# Swapping side chains on a nanobody against a DUF1499 protein

The target, a DUF1499 domain-containing protein from Chitinimonas: MFDQRTSGRRLVRWKAAVIPLNRPDHIIQSHATEVAQKGISLFCKEQLFPHITYRIIMQIPDAMHISVSYVEVEGKPIFSSLVGSMGEFRTGMKLTDISNEYRSKIDALLRGIG

The starting binder, a 122-residue nanobody: QVQLQESGGGLVQPGGSLRLSCAASGYSQEVIELNWVRQAPGEGREWVSGIWIRDGSTYYADSVKGRFTIARDNVKNTLYLLMDSLKSDDTAVYYCARLELNRESFRLTTYWGQGTQVTVSS

Predicted structure:
Amino acid sequence: MFDQRTSGRRLVRWKAAVIPLNRPDHIIQSHATEVAQKGISLFCKEQLFPHITYRIIMQIPDAMHISVSYVEVEGKPIFSSLVGSMGEFRTGMKLTDISNEYRSKIDALLRGIG
Amino acid sequence: QVQLQESGGGLVQPGGSLRLSCAASGYSQEVIELNWVRQAPGEGREWVSGIWIRDGSTYYADSVKGRFTIARDNVKNTLYLLMDSLKSDDTAVYYCARLELNRESFRLTTYWGQGTQVTVSS
Repeated sequence: MFDQRTSGRRLVRWKAAVIPLNRPDHIIQSHATEVAQKGISLFCKEQLFPHITYRIIMQIPDAMHISVSYVEVEGKPIFSSLVGSMGEFRTGMKLTDISNEYRSKIDALLRGIG
Repeated sequence: QVQLQESGGGLVQPGGSLRLSCAASGYSQEVIELNWVRQAPGEGREWVSGIWIRDGSTYYADSVKGRFTIARDNVKNTLYLLMDSLKSDDTAVYYCARLELNRESFRLTTYWGQGTQVTVSS
């Protein structure tokens, strides 16, 4: 098991909306639970599929929780595993198109600025 | 809310070309994505092409790659689908679909036009 600090990953709980590229009217509510510069983990009520590209829009609170930022990325699932007994899935995403705002937020988070 | 109206459909022979337009009017929130989706008789909806607004990236279904081109005109607030080398399998009602974000509520909504008929027949 690797230390998350050395892997460039951080535990979070950010609201997220996930939209399959080929189903623009299918909006999947989720949460981002782990984030890195080129990857995120999502907690969803449905399985995501590895050959589908998804838009991912995340609501990121500031450190004081006074305001939020919205950032957009695009990714494909690497894995999607059923967790617990209630039909929820933890999905690991490789990011394939990443906004500058996301990069800045992750850089700040990894430095401890928030 | 935004209202969408498609136009430009019609009857064409195989190998022919058409340009579809989708004009947007009314109150609009932040646009995330613009899409063309089609529905052939007796079938479900099939996504055709999209533009992601953040960076202008365009995407196409495998069935239309190399034949269709999606484009937008921000001044006219109009989305286009340029269709070349049309086949009988392209016969469908074509809809524009527009994904908008309400930042205050973190709500995404997809708006649809009324559709325009494209018929490709010999």

The site lies mostly on the target's strands, where nonpolar Ala17, Ile19 and Ile57 and aromatic Tyr70 mix with charged Arg55, Glu72 and Glu74. Target loop residues Leu21, Pro24 and Ile27 add more nonpolar surface.

All structures and binding effects here come from computation, not measurement. Each round is compared with the working design, the best variant so far. Numbering is sequential along each chain rather than by an antibody scheme, and residues belong to the binder unless marked as the target's. CDR1, CDR2 and CDR3 are its binding loops.

## Round 1: phenylalanine in place of Leu108

What does an aromatic ring do late in CDR3?

Result: The swap is a predicted loss and is dropped. Leucine rests on target Ile27, whereas phenylalanine meets target Ala17 and Ile57 instead. Glu33 also loses its salt bridge to target Arg55, so fitting the ring may disturb this version of the interface.

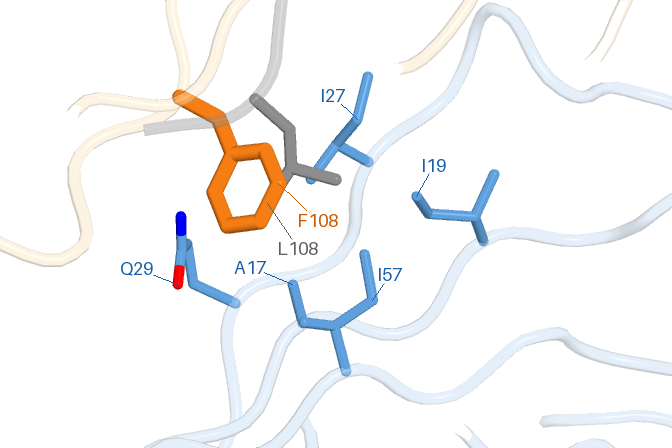
Phenylalanine (orange) in place of Leu108 (gray), with target Ala17, Ile27 and Ile57 (blue). Only one of the repeated predictions is pictured each time, with dashes for its possible hydrogen bonds; some don't hold up in repeat predictions, and the text doesn't count them.

## Round 2: leucine in place of Ile32, alanine in place of Leu34

Does reshaping one CDR1 side chain and shortening another matter?

Result: Predicted binding is about the same, and neither swap is kept. Leucine covers target Ile57 as isoleucine does, and position 34 has no lasting target contact either way.

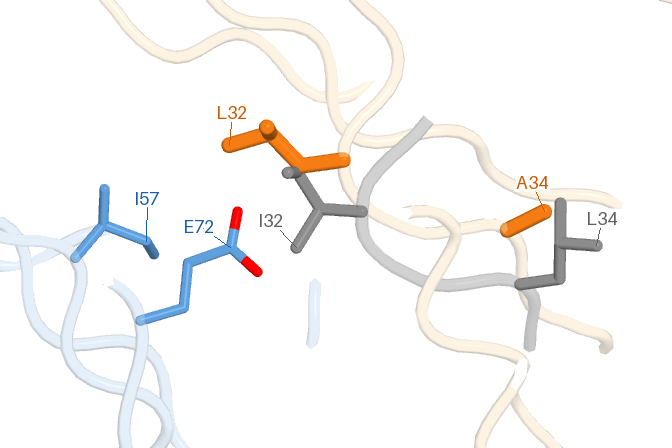
Leucine in place of Ile32 and alanine in place of Leu34, with target Ile57 and Glu72.

## Round 3: valine in place of Phe106

How does a small branched side chain compare with this CDR3 ring?

Result: The variant is expected to be a far weaker binder and is set aside. Phe106 spans target Lys15, Ala16, Ile57, Gln59 and Tyr70. With valine, no reliable binding arrangement emerges, probably because it cannot cover so broad a patch.

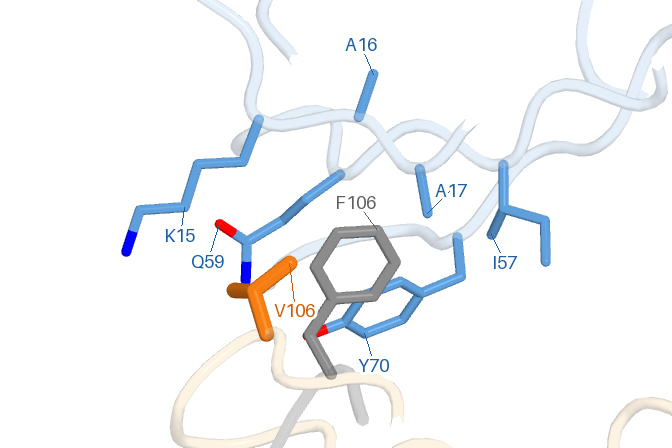
Valine in place of Phe106, with target Lys15, Ala16, Ile57, Gln59 and Tyr70.

## Round 4: valine in place of Arg103, aspartate in place of Glu104

What if CDR3 gives up a positive charge and shortens an acid?

Result: The pair is predicted to boost binding, and both swaps enter the working design. Valine stays against target Tyr70 without arginine's backbone hydrogen bond, while Asp104 only grazes target Gln59. Target Tyr70 loses Phe106 but gains Ile32 and a hydrogen bond from Glu30. Drawing in CDR1 may explain the gain, though neither swap can be credited alone.

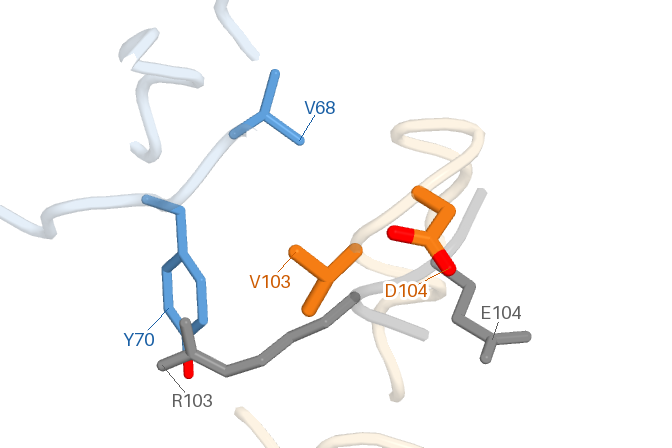
Valine in place of Arg103 and aspartate in place of Glu104, with target Val68 and Tyr70.

## Round 5: isoleucine in place of Glu30, lysine in place of Arg54

What comes of a nonpolar residue in CDR1 and a different base in CDR2?

Result: Expected affinity hardly moves, so the working design stands. Both positions lose hydrogen bonds to target Tyr70, and lysine keeps a salt bridge to target Glu101 but not Glu72. New Val103 contacts with target Gln59, Val68 and Ser69 may compensate.

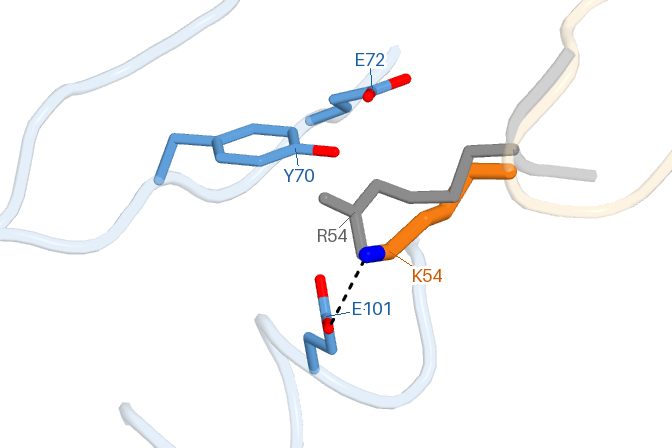
Lysine in place of Arg54, with target Tyr70, Glu72 and Glu101.

## Round 6: glutamate in place of Trp52

How does an acid fare at this aromatic CDR2 position?

Result: The swap is expected to reduce affinity sharply and is dropped. Trp52 lies against target Arg55. Glutamate could in principle pair with that charge, yet the model cannot place the variant with confidence. The broad ring likely matters more than an opposite charge.

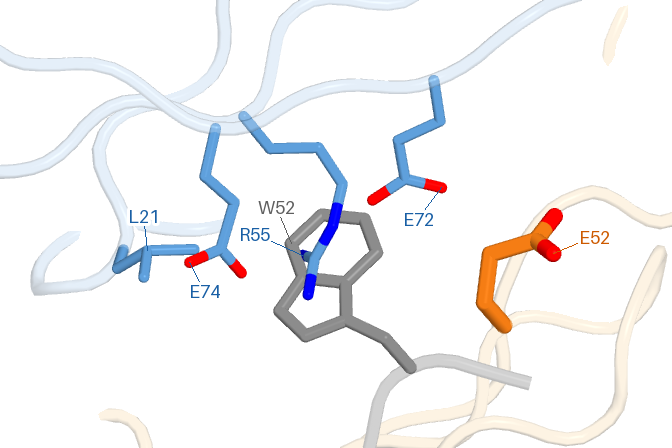
Glutamate in place of Trp52, with target Leu21, Arg55, Glu72 and Glu74.

## Round 7: valine in place of Glu30, tryptophan in place of Ile32

What happens when CDR1 becomes bulkier and less polar?

Result: By the model, this variant is much less likely to bind, and it is not kept. Glu30 hydrogen-bonds to target Tyr70, and Ile32 fits among target Ile57, Tyr70 and Glu72. No dependable complex remains after the swaps. Since isoleucine at 30 is tolerated in round 5, crowding by tryptophan is the likelier cause.

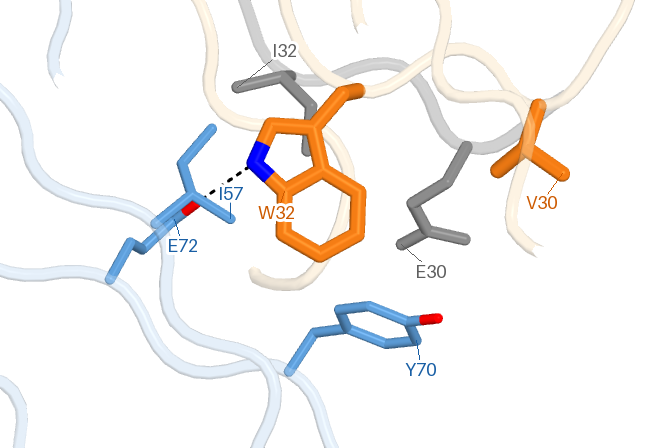
Tryptophan in place of Ile32 and valine in place of Glu30, with target Ile57, Tyr70 and Glu72.

## Round 8: phenylalanine in place of Leu99

What does a larger nonpolar residue do early in CDR3?

Result: A large predicted loss follows, so leucine stays. Leu99 nestles against target Ile19 and Ile27, while the variant has no convincing placement. The space may be too tight for a rigid ring.

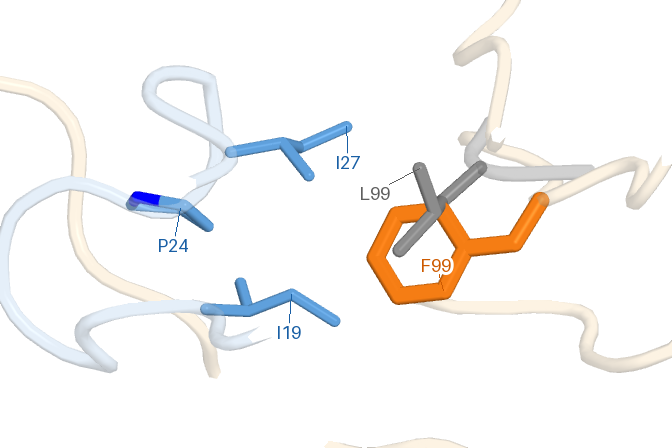
Phenylalanine in place of Leu99, with target Ile19, Pro24 and Ile27.

## Round 9: aspartate in place of Leu34, phenylalanine in place of Leu108

How does the CDR3 ring from round 1 fare alongside a new CDR1 acid?

Result: This variant is expected to be a stronger binder and becomes the working design. Phe108 keeps leucine's contacts with target Ala17 and Ile27 and adds target Ile57, plausibly filling the nonpolar patch better. Position 34 still has no steady partner. In round 1 the ring lets go of target Ile27; the difference could come from Asp34 or from the round 4 swaps.

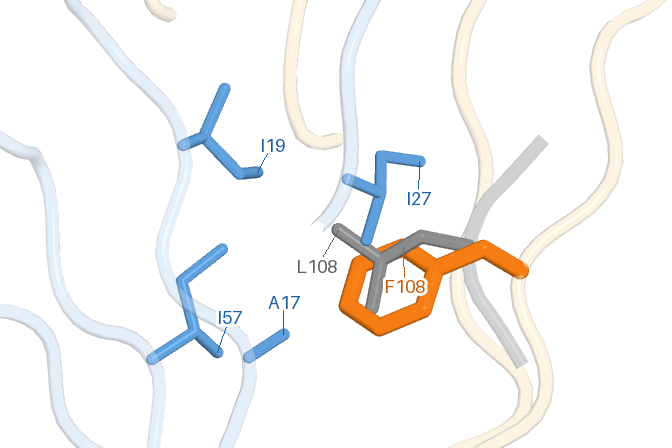
Phenylalanine in place of Leu108, with target Ala17, Ile19, Ile27 and Ile57.

## Round 10: tyrosine in place of Arg54, leucine in place of Phe108

What if CDR2 gains a ring while CDR3 gives one up?

Result: The pair is predicted to diminish binding greatly and is discarded. It removes both the arginine that hydrogen-bonds to target Tyr70 and the ring on target Ala17, Ile27 and Ile57, leaving no trustworthy pose. Earlier working designs carry Leu108, which casts suspicion on tyrosine.

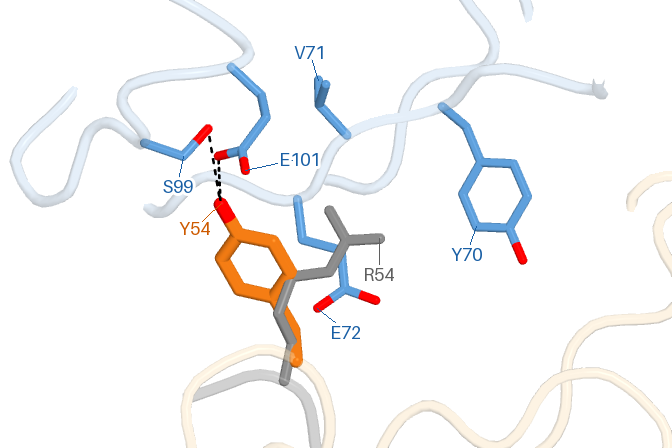
Tyrosine in place of Arg54, with target Tyr70, Glu72 and Glu101.

## Round 11: tyrosine in place of Trp52, glutamine in place of Val103

What follows from a smaller CDR2 ring and a polar CDR3 residue?

Result: The predicted loss is large, and both swaps are dropped. Trp52 leans on target Arg55, and Val103 lies along target Val68, Ser69 and Tyr70. The variant cannot be placed reliably, and poorer packing at either spot could be responsible.

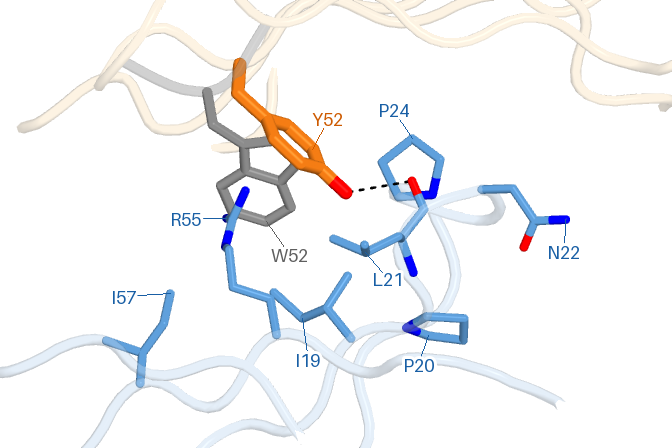
Tyrosine in place of Trp52, with target Ile19, Leu21 and Arg55.

## Round 12: phenylalanine in place of Tyr59, methionine in place of Phe106

What if CDR2 sheds a hydroxyl and a CDR3 ring becomes a flexible chain?

Result: These swaps are expected to reduce affinity greatly, and neither is kept. The binder sits differently. Position 59 loses target Leu21 and its hydrogen bond to target Glu74, while Met106 trades the ring's broad packing for a backbone hydrogen bond to target Lys15. Either loss could matter.

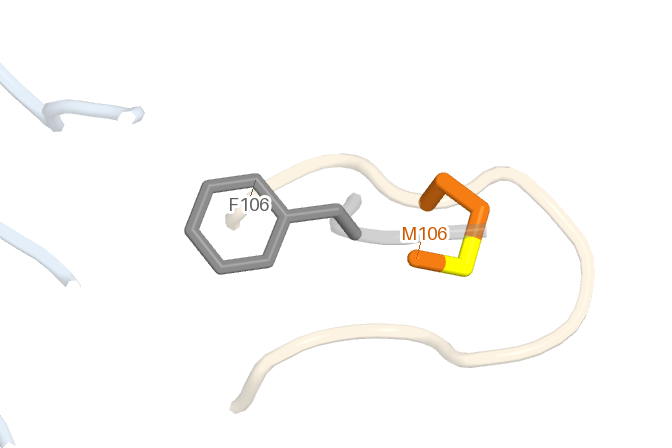
Methionine in place of Phe106, with the old binder laid onto the new pose and no target residue near enough to draw.

## Round 13: alanine in place of Glu33

What does trimming this CDR1 acid to a methyl group do?

Result: The swap is expected to enhance affinity and joins the working design. Glu33, originally paired with target Arg55, by now only brushes target Pro24, and alanine makes no steady contact. Arg54 leaves target Glu72 and gains a hydrogen bond to the backbone of target Tyr70. Removing an unpaired charge near the interface may be what helps.

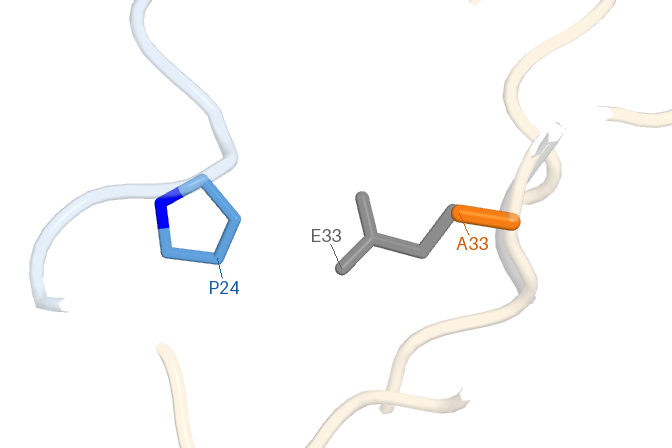
Alanine in place of Glu33, with target Pro24.

## Round 14: phenylalanine in place of Ile32, asparagine in place of Asp55

How do a CDR1 ring and a neutral CDR2 amide fare together?

Result: The variant is less likely to bind, by the model, and is set aside. Position 32 moves from target Tyr70 to target Ile57 and Glu72, and Glu30 also loses that tyrosine. Asparagine avoids the like charge of target Asp97 but reduces a salt bridge with target Arg55 to a hydrogen bond. Both changes may contribute.

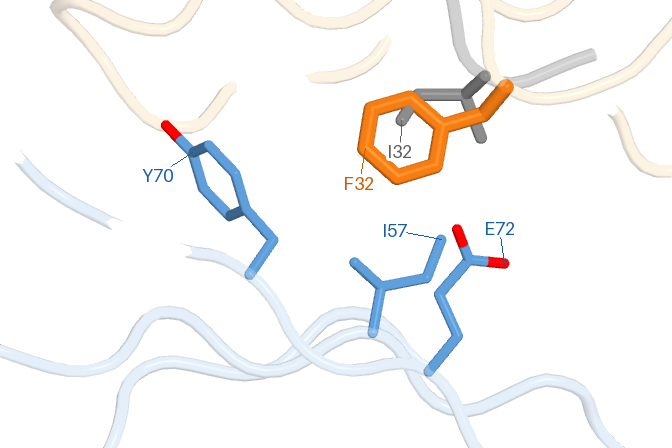
Phenylalanine in place of Ile32, with target Ile57, Tyr70 and Glu72.

## Round 15: lysine in place of Arg54, valine in place of Phe106

What does a different CDR2 base do alongside a smaller CDR3 residue?

Result: A far weaker binder is expected, so the working design stands. The binder shifts, and valine keeps only target Gln59 from the ring's patch. Lysine loses arginine's hydrogen bonds to target Tyr70 and pairs with target Glu72, near the like charge of target Arg55. Rounds 3 and 5 suggest valine is the main cause.

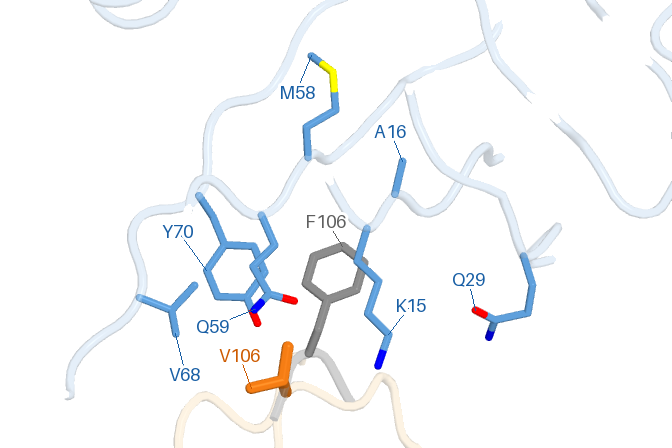
Valine in place of Phe106, with target Lys15, Ala16, Met58 and Gln59.

## Round 16: proline in place of Glu30, glutamate in place of Asp104

What comes of stiffening CDR1 and lengthening a CDR3 acid?

Result: Predicted affinity is essentially unchanged, and neither swap carries forward. Proline touches target Tyr70 without glutamate's hydrogen bond, and Arg54 loses that tyrosine. Glu104 keeps the backbone hydrogen bond to target Gln59 and reaches target Val68. Added packing, here and at Ile32 and Trp47, may offset the losses.

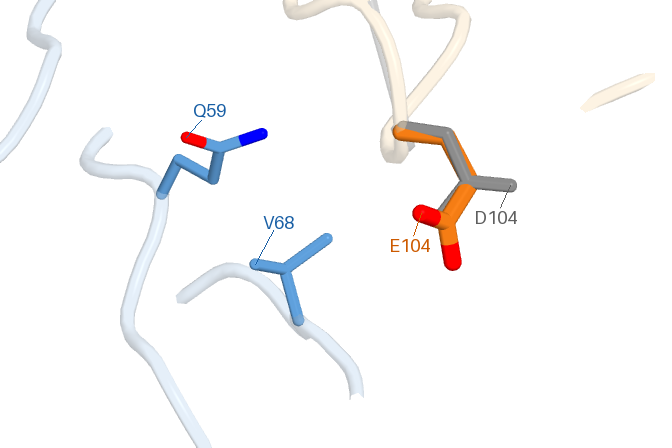
Glutamate in place of Asp104, with target Gln59 and Val68.

## Round 17: leucine in place of Ile32

Does moving the branch of this CDR1 side chain matter on its own?

Result: Modelled binding stays level, and isoleucine remains. Leucine keeps target Tyr70 and adds target Ile57, a reminder that an extra contact need not bring a predicted gain.

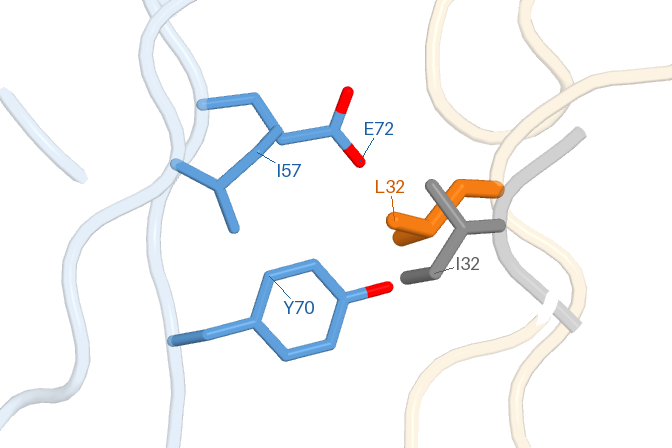
Leucine in place of Ile32, with target Ile57, Tyr70 and Glu72.

## Round 18: proline in place of Phe106

How does a small, rigid ring compare with the aromatic one in CDR3?

Result: Proline is predicted to diminish binding and is not adopted. The binder shifts, proline reaches only target Gln59 and Tyr70, and Glu30 and Ile32 lose that tyrosine. Reduced coverage is again the likely cause, though the contacts do not explain why proline costs less than valine.

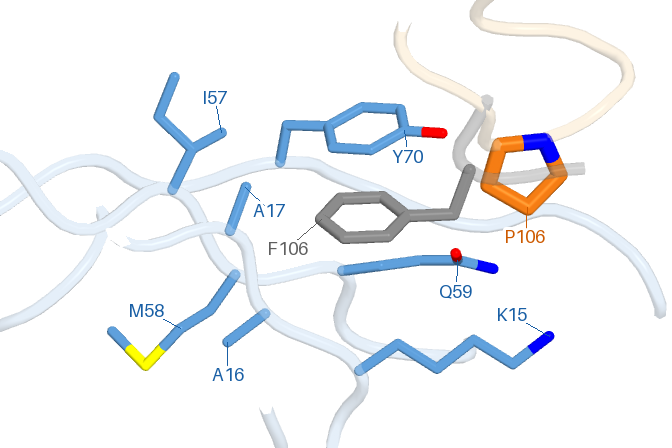
Proline in place of Phe106, with target Lys15, Ile57, Gln59 and Tyr70.

## The best design of the series

The working design from round 13 ranks highest, a large predicted gain over the start. It carries Ala33, Asp34, Val103, Asp104 and Phe108.

Its sequence: QVQLQESGGGLVQPGGSLRLSCAASGYSQEVIADNWVRQAPGEGREWVSGIWIRDGSTYYADSVKGRFTIARDNVKNTLYLLMDSLKSDDTAVYYCARLELNVDSFRFTTYWGQGTQVTVSS

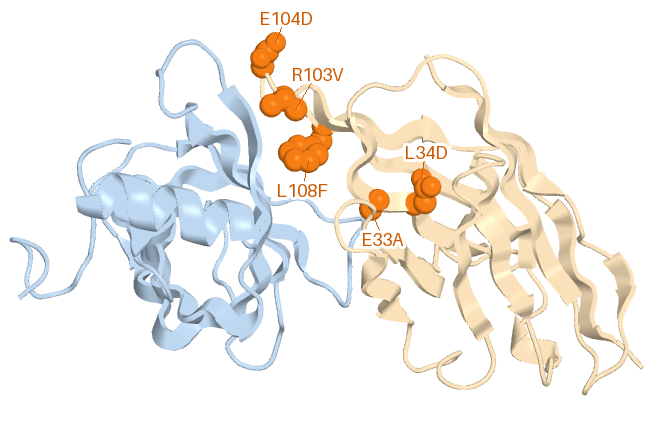
The whole final complex, with the target pale blue, the binder pale orange and side chains that differ from the start as orange spheres.

## What this target wants from a binder

The predictions favor a nonpolar CDR3 fitted to the target's strands. Phe106 covers target Lys15 to Ala17 and Ile57 to Gln59, and every variant without it ranks lower. Leu99 suits target Ile27 better than a ring does. Val103 along target Val68 to Tyr70 and Phe108 over target Ala17, Ile27 and Ile57 are favored too, though each arrives with a partner swap.

In CDR2, the predictions favor tryptophan at 52 against target Arg55. The best design also keeps Arg54, Asp55 and Tyr59 as polar partners for target Tyr70, Arg55 and Glu74 respectively, although none is tested alone. In CDR1, they favor a medium aliphatic residue at 32 and alanine over an unpaired acid at 33, while position 30 appears tolerant.

The model argues against shrinking Phe106, putting an acid at 52 or a ring at 99, and probably against aromatic residues at 32 and 54.